Student: The target is a HIT domain-containing protein, with this sequence: MATEPSDYVKHLPIGEQIPFDADGIPGWEIFPFEGDLRVKKLEPPVLPEPARNGAPGGTPCQPCSWQDSDYIWTDEHWRLRTFPEASIPALVMLEPREHCDLADLPAERAAELGALFQRVERAILTLGGIARVHVARYGDGGDHLHWWFSARPEGMLQMRGSCLLIWEDVLPKVEAERWAATNRTIAAAMAADGGSAHV

The starting binder is this nanobody: QVQLVESGGGLVRPGGSLRLSCAASGSSISRYDLGWYRQAPGKQRELVARISVFGNTDYADSVKGRFTISRDNAKNAVYLQMNSLKPEDTAVYYCNAERDLPVYLRYWGQGTQVTVSS

Structure prediction before any mutation:
Amino acid sequence: MATEPSDYVKHLPIGEQIPFDADGIPGWEIFPFEGDLRVKKLEPPVLPEPARNGAPGGTPCQPCSWQDSDYIWTDEHWRLRTFPEASIPALVMLEPREHCDLADLPAERAAELGALFQRVERAILTLGGIARVHVARYGDGGDHLHWWFSARPEGMLQMRGSCLLIWEDVLPKVEAERWAATNRTIAAAMAADGGSAHV
Amino acid sequence: QVQLVESGGGLVRPGGSLRLSCAASGSSISRYDLGWYRQAPGKQRELVARISVFGNTDYADSVKGRFTISRDNAKNAVYLQMNSLKPEDTAVYYCNAERDLPVYLRYWGQGTQVTVSS
């Protein structure tokens, strides 16, 4: 059922012109766009929000319908997948096998996360030429818990911070054979410590 | 940003076939999972078929063996081949596109009517 906007949302400048701040991120080297930028006007809140994939009232959970062969690596409780293409050296998504969100993650699975994040990062670092692996959980569209692991190439200071995935959206895609080889390398590195590679 | 337009619906007799097409515009579908849903009068919208970015398919039990979903990323289109049609397949069929990078997006077409009747 729709609810009233929060007090925070009620004080937002909905529909108003927001001044451009040249000292903010859009003026920094890490931001991939230039020119006569304007801040978009905020649209009114959408309440109730559309149901996420896998939530009641949403489309059926996509990860729950996939097989282990759709992932680059799996074990008893965890799966790691990639995308058919990307513009950065590596981009993978870690998911628990069980359908849950972060607040509902069973204690046993939650206890495994620290070591598992280290495993995924080390697997990506075996590619060489990687300066940093960014890890993010958003959850805005999918109810099945997942974390993004995004690799920043060594030397590309311009890709630091929150703009890495914006650069991914605008740069040329990694060549398909290299992308496939990248994902086989990551999967093999994961499998060296357990589970099964599928690529 | 993605607009989806279905075509190929119509009236067909039981046992007949139809091929639905969904033309996408505004963005490439290569990063989207694609699907077909249907809604009969008085019923909730239900999944018929979906095809992942990797080409893996998932079908409702009621259509397995009769319907085939396919995608053509070069033509920016998704298709549903419907064979051995039954009166129970009568519904408005909707094209769906969903992606989760960089942010979750979901789009629907306006629908095309399929009627299976004598």

Tutor: Every structure and outcome here is computed, and nothing rests on a binding measurement.

Student: Numbering each chain sequentially, what does the binder mutation R106N do?

Tutor: Predicted affinity falls. In CDR3, Arg106 hydrogen-bonds to the target's Ala51 backbone and Thr59. Asparagine, probably too short, keeps no stable contact. The starting design remains the parent, the best so far.

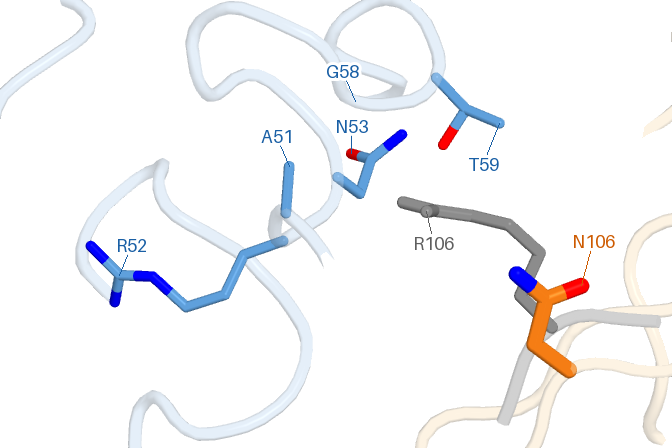
R106N near target Ala51 and Thr59, with the old side chain gray, the new one orange and target residues blue. The close-ups each come from a single predicted structure, whose polar contacts are dashed; some don't hold up in repeat predictions, and the text doesn't count them.

Student: What about D100E, also in CDR3?

Tutor: It raises predicted affinity and becomes the parent. Both acids form a salt bridge with target Arg81 and lie against Trp148. Glutamate also meets target Phe83, suggesting that its extra methylene improves the fit.

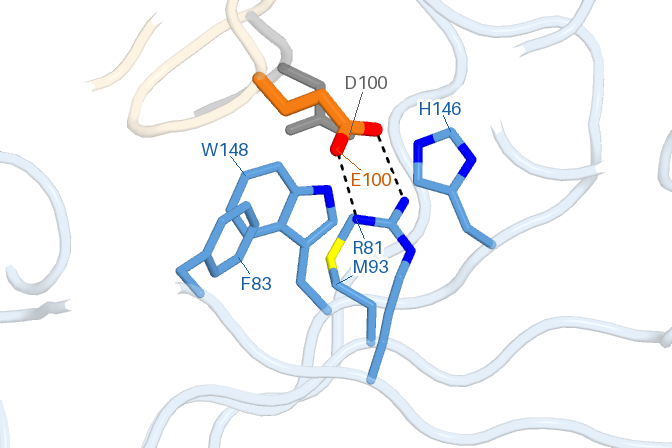
D100E beside target Arg81, Phe83 and Trp148.

Student: And N96T, L101F and Y104W together?

Tutor: Predicted affinity falls, so the parent stays. In CDR3, Phe101 adds contact with target Leu165 and Trp104 with Gly142. However, binder Glu100 leaves target Phe83, while binder positions 96 and 108 lose touch with Thr59. The larger rings may unsettle neighboring contacts.

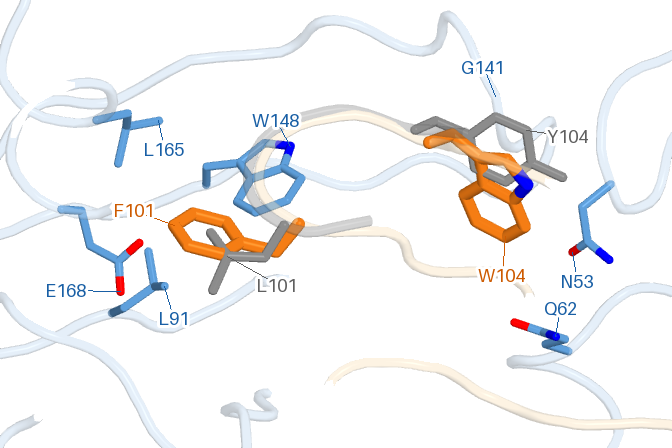
L101F and Y104W among target Asn53, Leu91, Gly141, Trp148 and Leu165.

Student: How does S52L with E98Q fare?

Tutor: Predicted affinity falls sharply, and both are dropped. Leu52 in CDR2 rests on target Trp66, and Gln98 adds a hydrogen bond to target Gln62. But binder Arg50 loses its packing against target Pro60 and its bond to the Cys61 backbone, which may outweigh those gains.

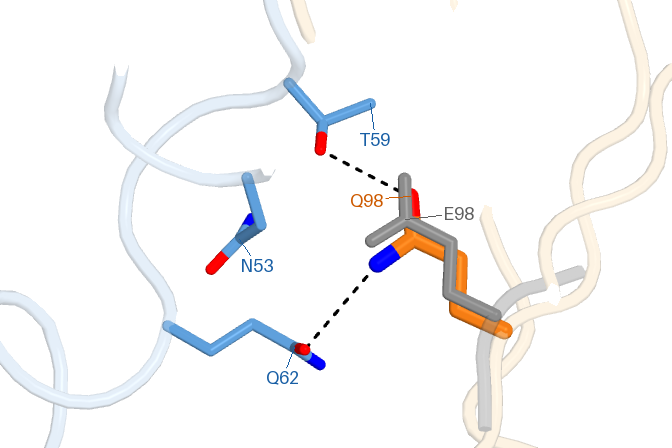
E98Q near target Thr59 and Gln62.

Student: What comes of D33T with R50I?

Tutor: A fall in predicted affinity, leaving the parent unchanged. Thr33 in CDR1 gains a hydrogen bond to target Gln62, but isoleucine cannot replace Arg50's bonds to target Ser65 and the backbone of Pro60 and Cys61. That seems the likelier cost.

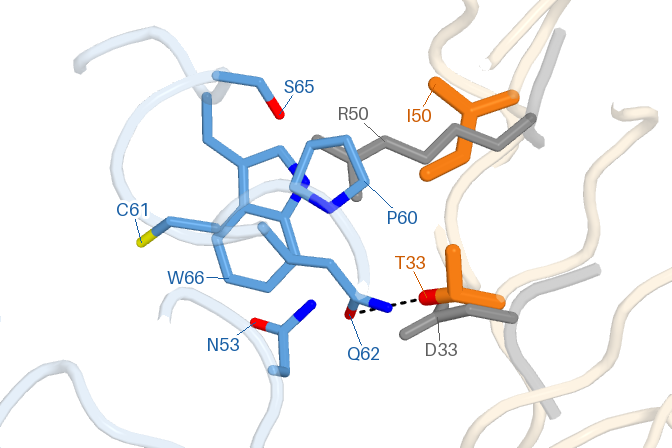
R50I and D33T around target Pro60, Cys61, Gln62 and Ser65.

Student: And D33S with V53T?

Tutor: Predicted affinity rises, and both enter the parent. Ser33 hydrogen-bonds to target Gln62, where the parent's aspartate only packed, and Thr53 keeps valine's contact with target Pro84. Binder Phe54 shifts from target Phe83 and Pro84 to Trp66 and Asp70. Neither mutation can be credited alone.

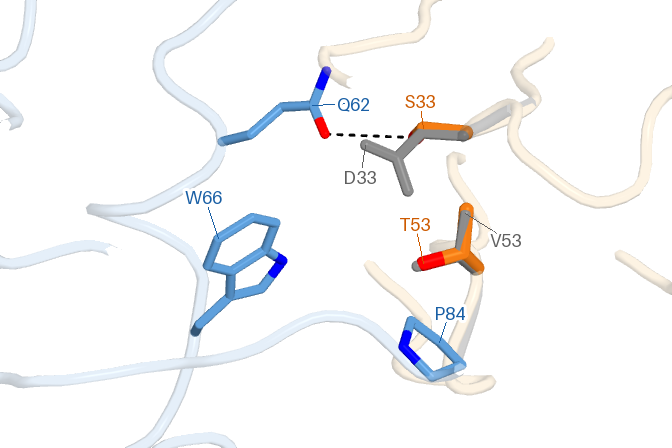
D33S and V53T with target Gln62, Trp66 and Pro84.

Student: What happens with N56V and E100I?

Tutor: There is a steep fall in predicted affinity, so neither stays. Val56 gives up asparagine's hydrogen bond to target Asp70 and contact with Trp66. Ile100 trades the salt bridge with target Arg81 for packing against Met93 and Trp148. Nonpolar contact apparently cannot replace these polar pairings.

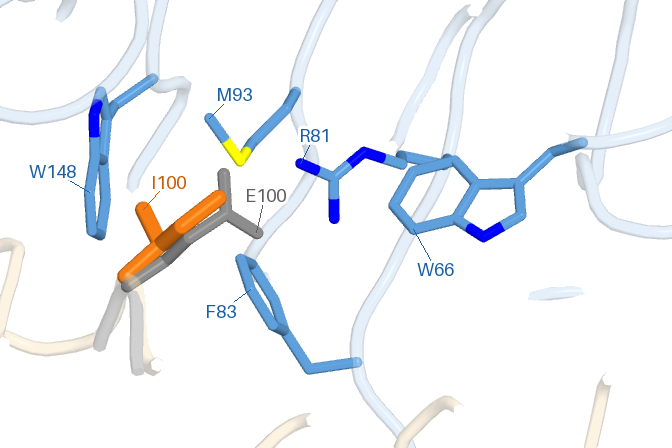
E100I beside target Arg81, Met93 and Trp148.

Student: How about T53V with E98A?

Tutor: Predicted affinity falls, and the parent stands. Val53 still meets target Pro84, but Ala98 loses glutamate's hydrogen bonds to target Thr59 and Gln62. Binder Phe54 and Asn56 also leave target Trp66, so the cause may be shared.

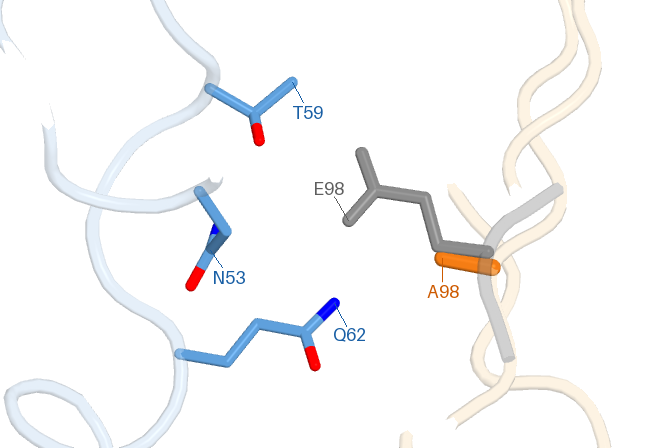
E98A near target Thr59 and Gln62.

Student: What does the round with R50L, N56L and R106F give?

Tutor: Predicted affinity falls a long way, and the set is discarded. The old side chains hydrogen-bond to the target's backbone, Asp70 and Thr59, which their replacements cannot do. The variant cannot be placed reliably on the target, so its contacts are unknown.

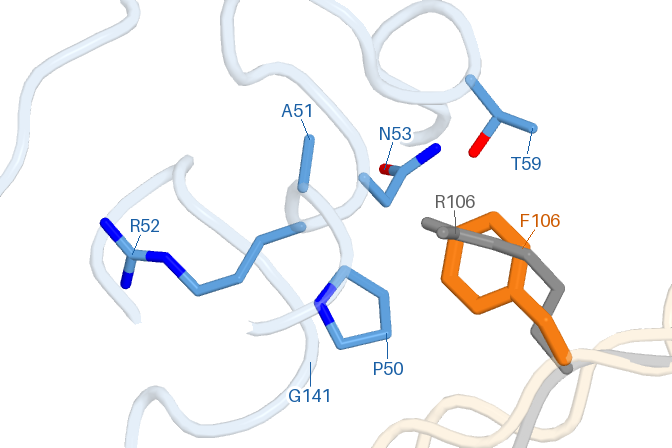
R106F, with the variant laid onto the earlier design's pose, near target Ala51 and Thr59.

Student: And S33D, E100D and R106E?

Tutor: The parent stays, because predicted affinity falls sharply. Asp33 still bonds to target Gln62, but Asp100 swaps the bridge with target Arg81 for a hydrogen bond to His146. Glu106 reverses a charge and loses target Ala51 and Thr59. Both losses plausibly contribute.

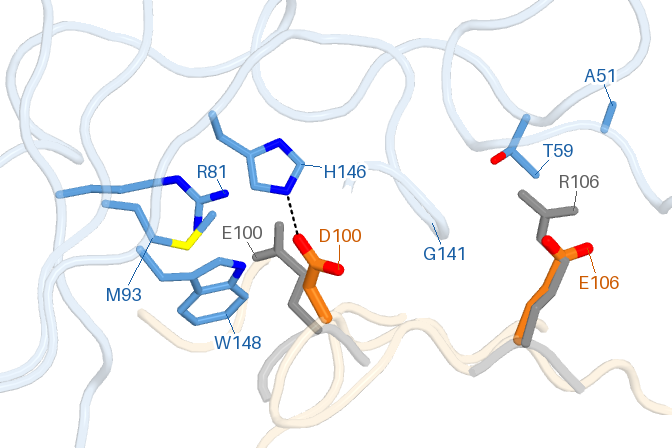
E100D and R106E with target Ala51, Thr59, Arg81 and His146.

Student: What about R31G with R50L?

Tutor: Predicted affinity falls heavily, and neither is kept. Glycine removes Arg31's salt bridges to target Glu85 and Glu168, while Leu50 loses the bonds to the target's backbone. Any relief of repulsion between Arg31 and target Lys173 seems too small to compensate.

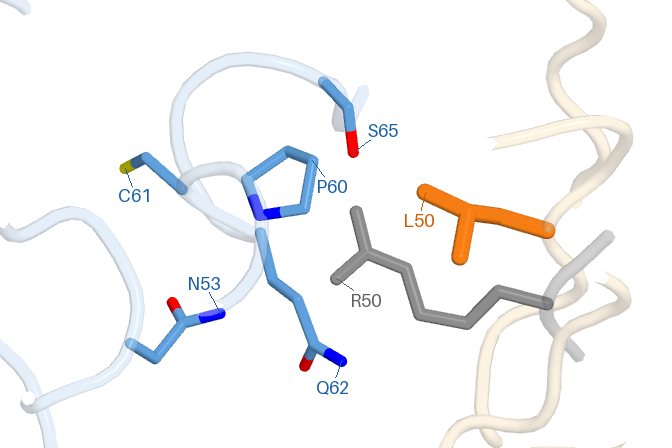
R50L near target Pro60, Cys61 and Ser65.

Student: How do S52A, F54Q and N56T fare in CDR2?

Tutor: They raise predicted affinity, giving a new parent. Ala52 settles against target Trp66, which serine only grazed. Thr56 keeps asparagine's contact with Trp66 and hydrogen bond to target Asp70, and adds packing against that aspartate. Gln54 touches both more lightly than phenylalanine did. A closer fit of small side chains may explain the gain, though none is tested alone.

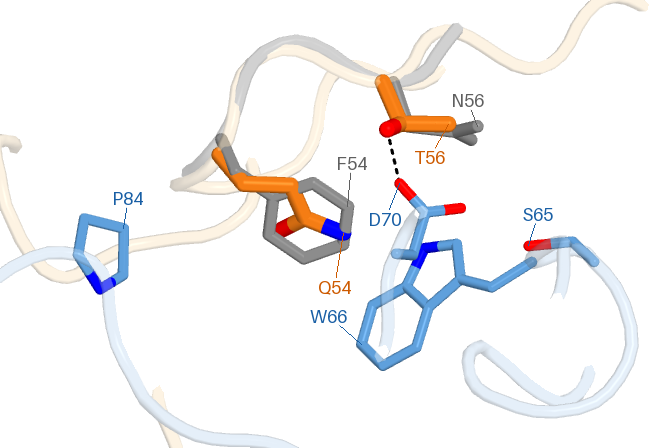
N56T and F54Q beside target Trp66, Asp70 and Pro84.

Student: What does T56K do?

Tutor: Predicted affinity falls steeply, so threonine stays. Lysine forms a salt bridge with target Asp70 but loses Trp66. Binder Ser33, Ala52 and Thr53 lose interactions too, suggesting that the long side chain displaces its neighbors. A new charge pair can cost more than it brings.

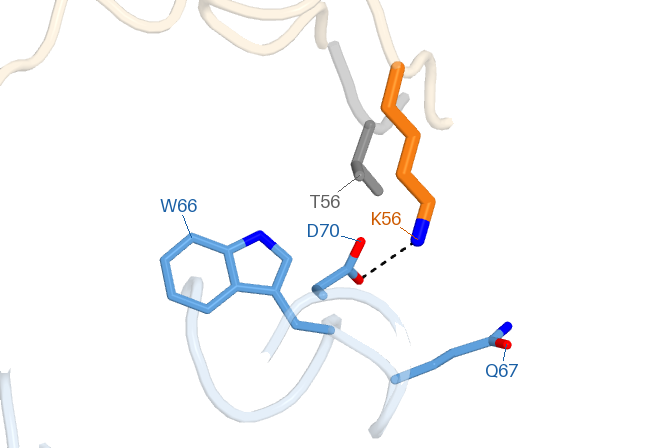
T56K near target Trp66 and Asp70.

Student: And R50D, R99S and L101S?

Tutor: A large fall in predicted affinity rules them out. Asp50 has no lasting target contact, Ser99 loses arginine's salt bridge to target Asp169, and Ser101 gives up leucine's packing against target Phe83, Leu91 and Trp148. This round cannot apportion the loss.

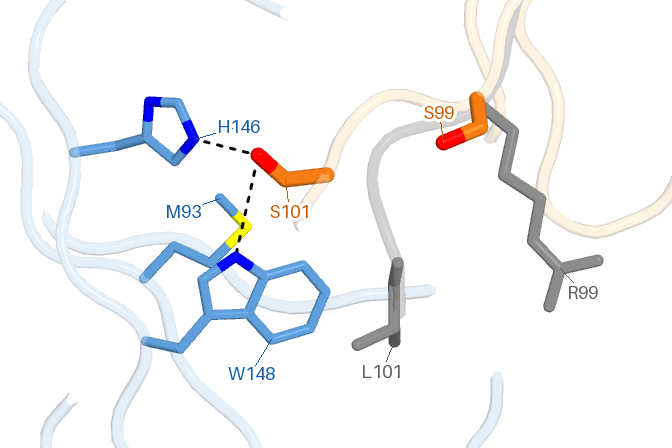
L101S and R99S, with the old binder laid onto the new pose, near target Met93, His146 and Trp148.

Student: What about L101S alone?

Tutor: Predicted affinity falls, though less steeply, and the parent stays. Serine only brushes target Trp148, and new contacts from binder Pro102 and Tyr104 apparently cannot replace leucine's hydrophobic packing. The previous round's deeper fall therefore probably involves R50D, R99S or both.

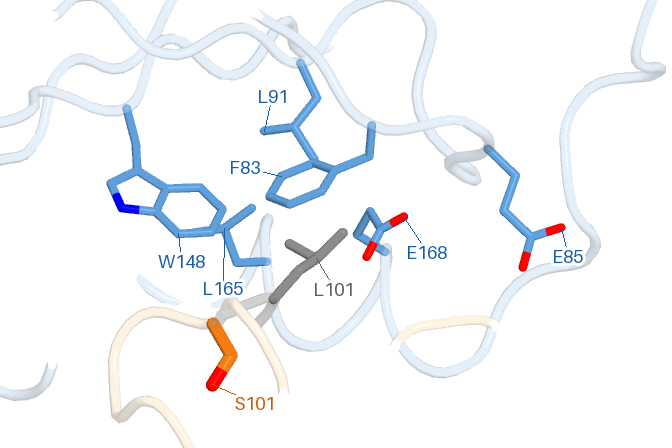
L101S among target Phe83, Leu91 and Trp148.

Student: Which design is best overall?

Tutor: The one carrying D33S, S52A, V53T, F54Q, N56T and D100E. Its predicted affinity is far above the starting design's, and its interface is modelled with confidence. Its sequence is: QVQLVESGGGLVRPGGSLRLSCAASGSSISRYSLGWYRQAPGKQRELVARIATQGTTDYADSVKGRFTISRDNAKNAVYLQMNSLKPEDTAVYYCNAERELPVYLRYWGQGTQVTVSS

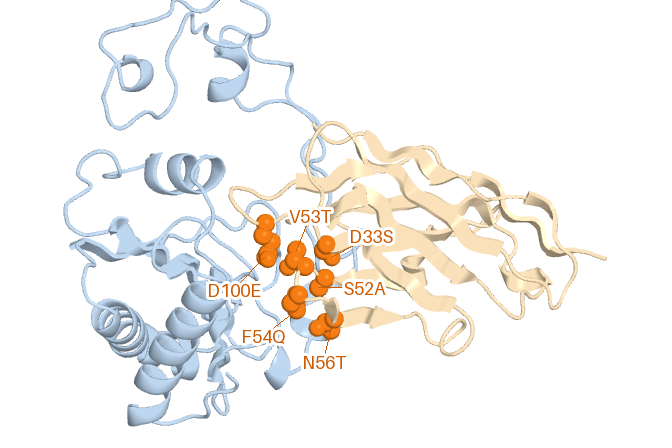
The whole final complex, target pale blue and binder pale orange, with side chains that differ from the start as orange spheres.

Student: So what does this target want from a binder?

Tutor: The predictions favor arginines at binder positions 50 and 106, reaching the target's loop backbone at Pro60 and Ala51, and leucine at 101 against target Phe83, Leu91 and Trp148. They favor matched charges: binder Glu100 with target Arg81, binder Arg31 with target Glu85 and Glu168, and binder Arg99 with target Asp169. Binder Ser33 and Glu98 supply hydrogen bonds to target Gln62 and Thr59, while the binder's compact Ala52 and Thr56 suit the surface around target Trp66.

Single mutations support the choices at 56, 100, 101 and 106; the rest are inferred from combinations. The predictions disfavor removing those arginines, trading polar partners for hydrophobic ones, shrinking Leu101 to serine, or placing lysine at 56. Extra bulk that gains one contact while disturbing others is also expected to lower affinity.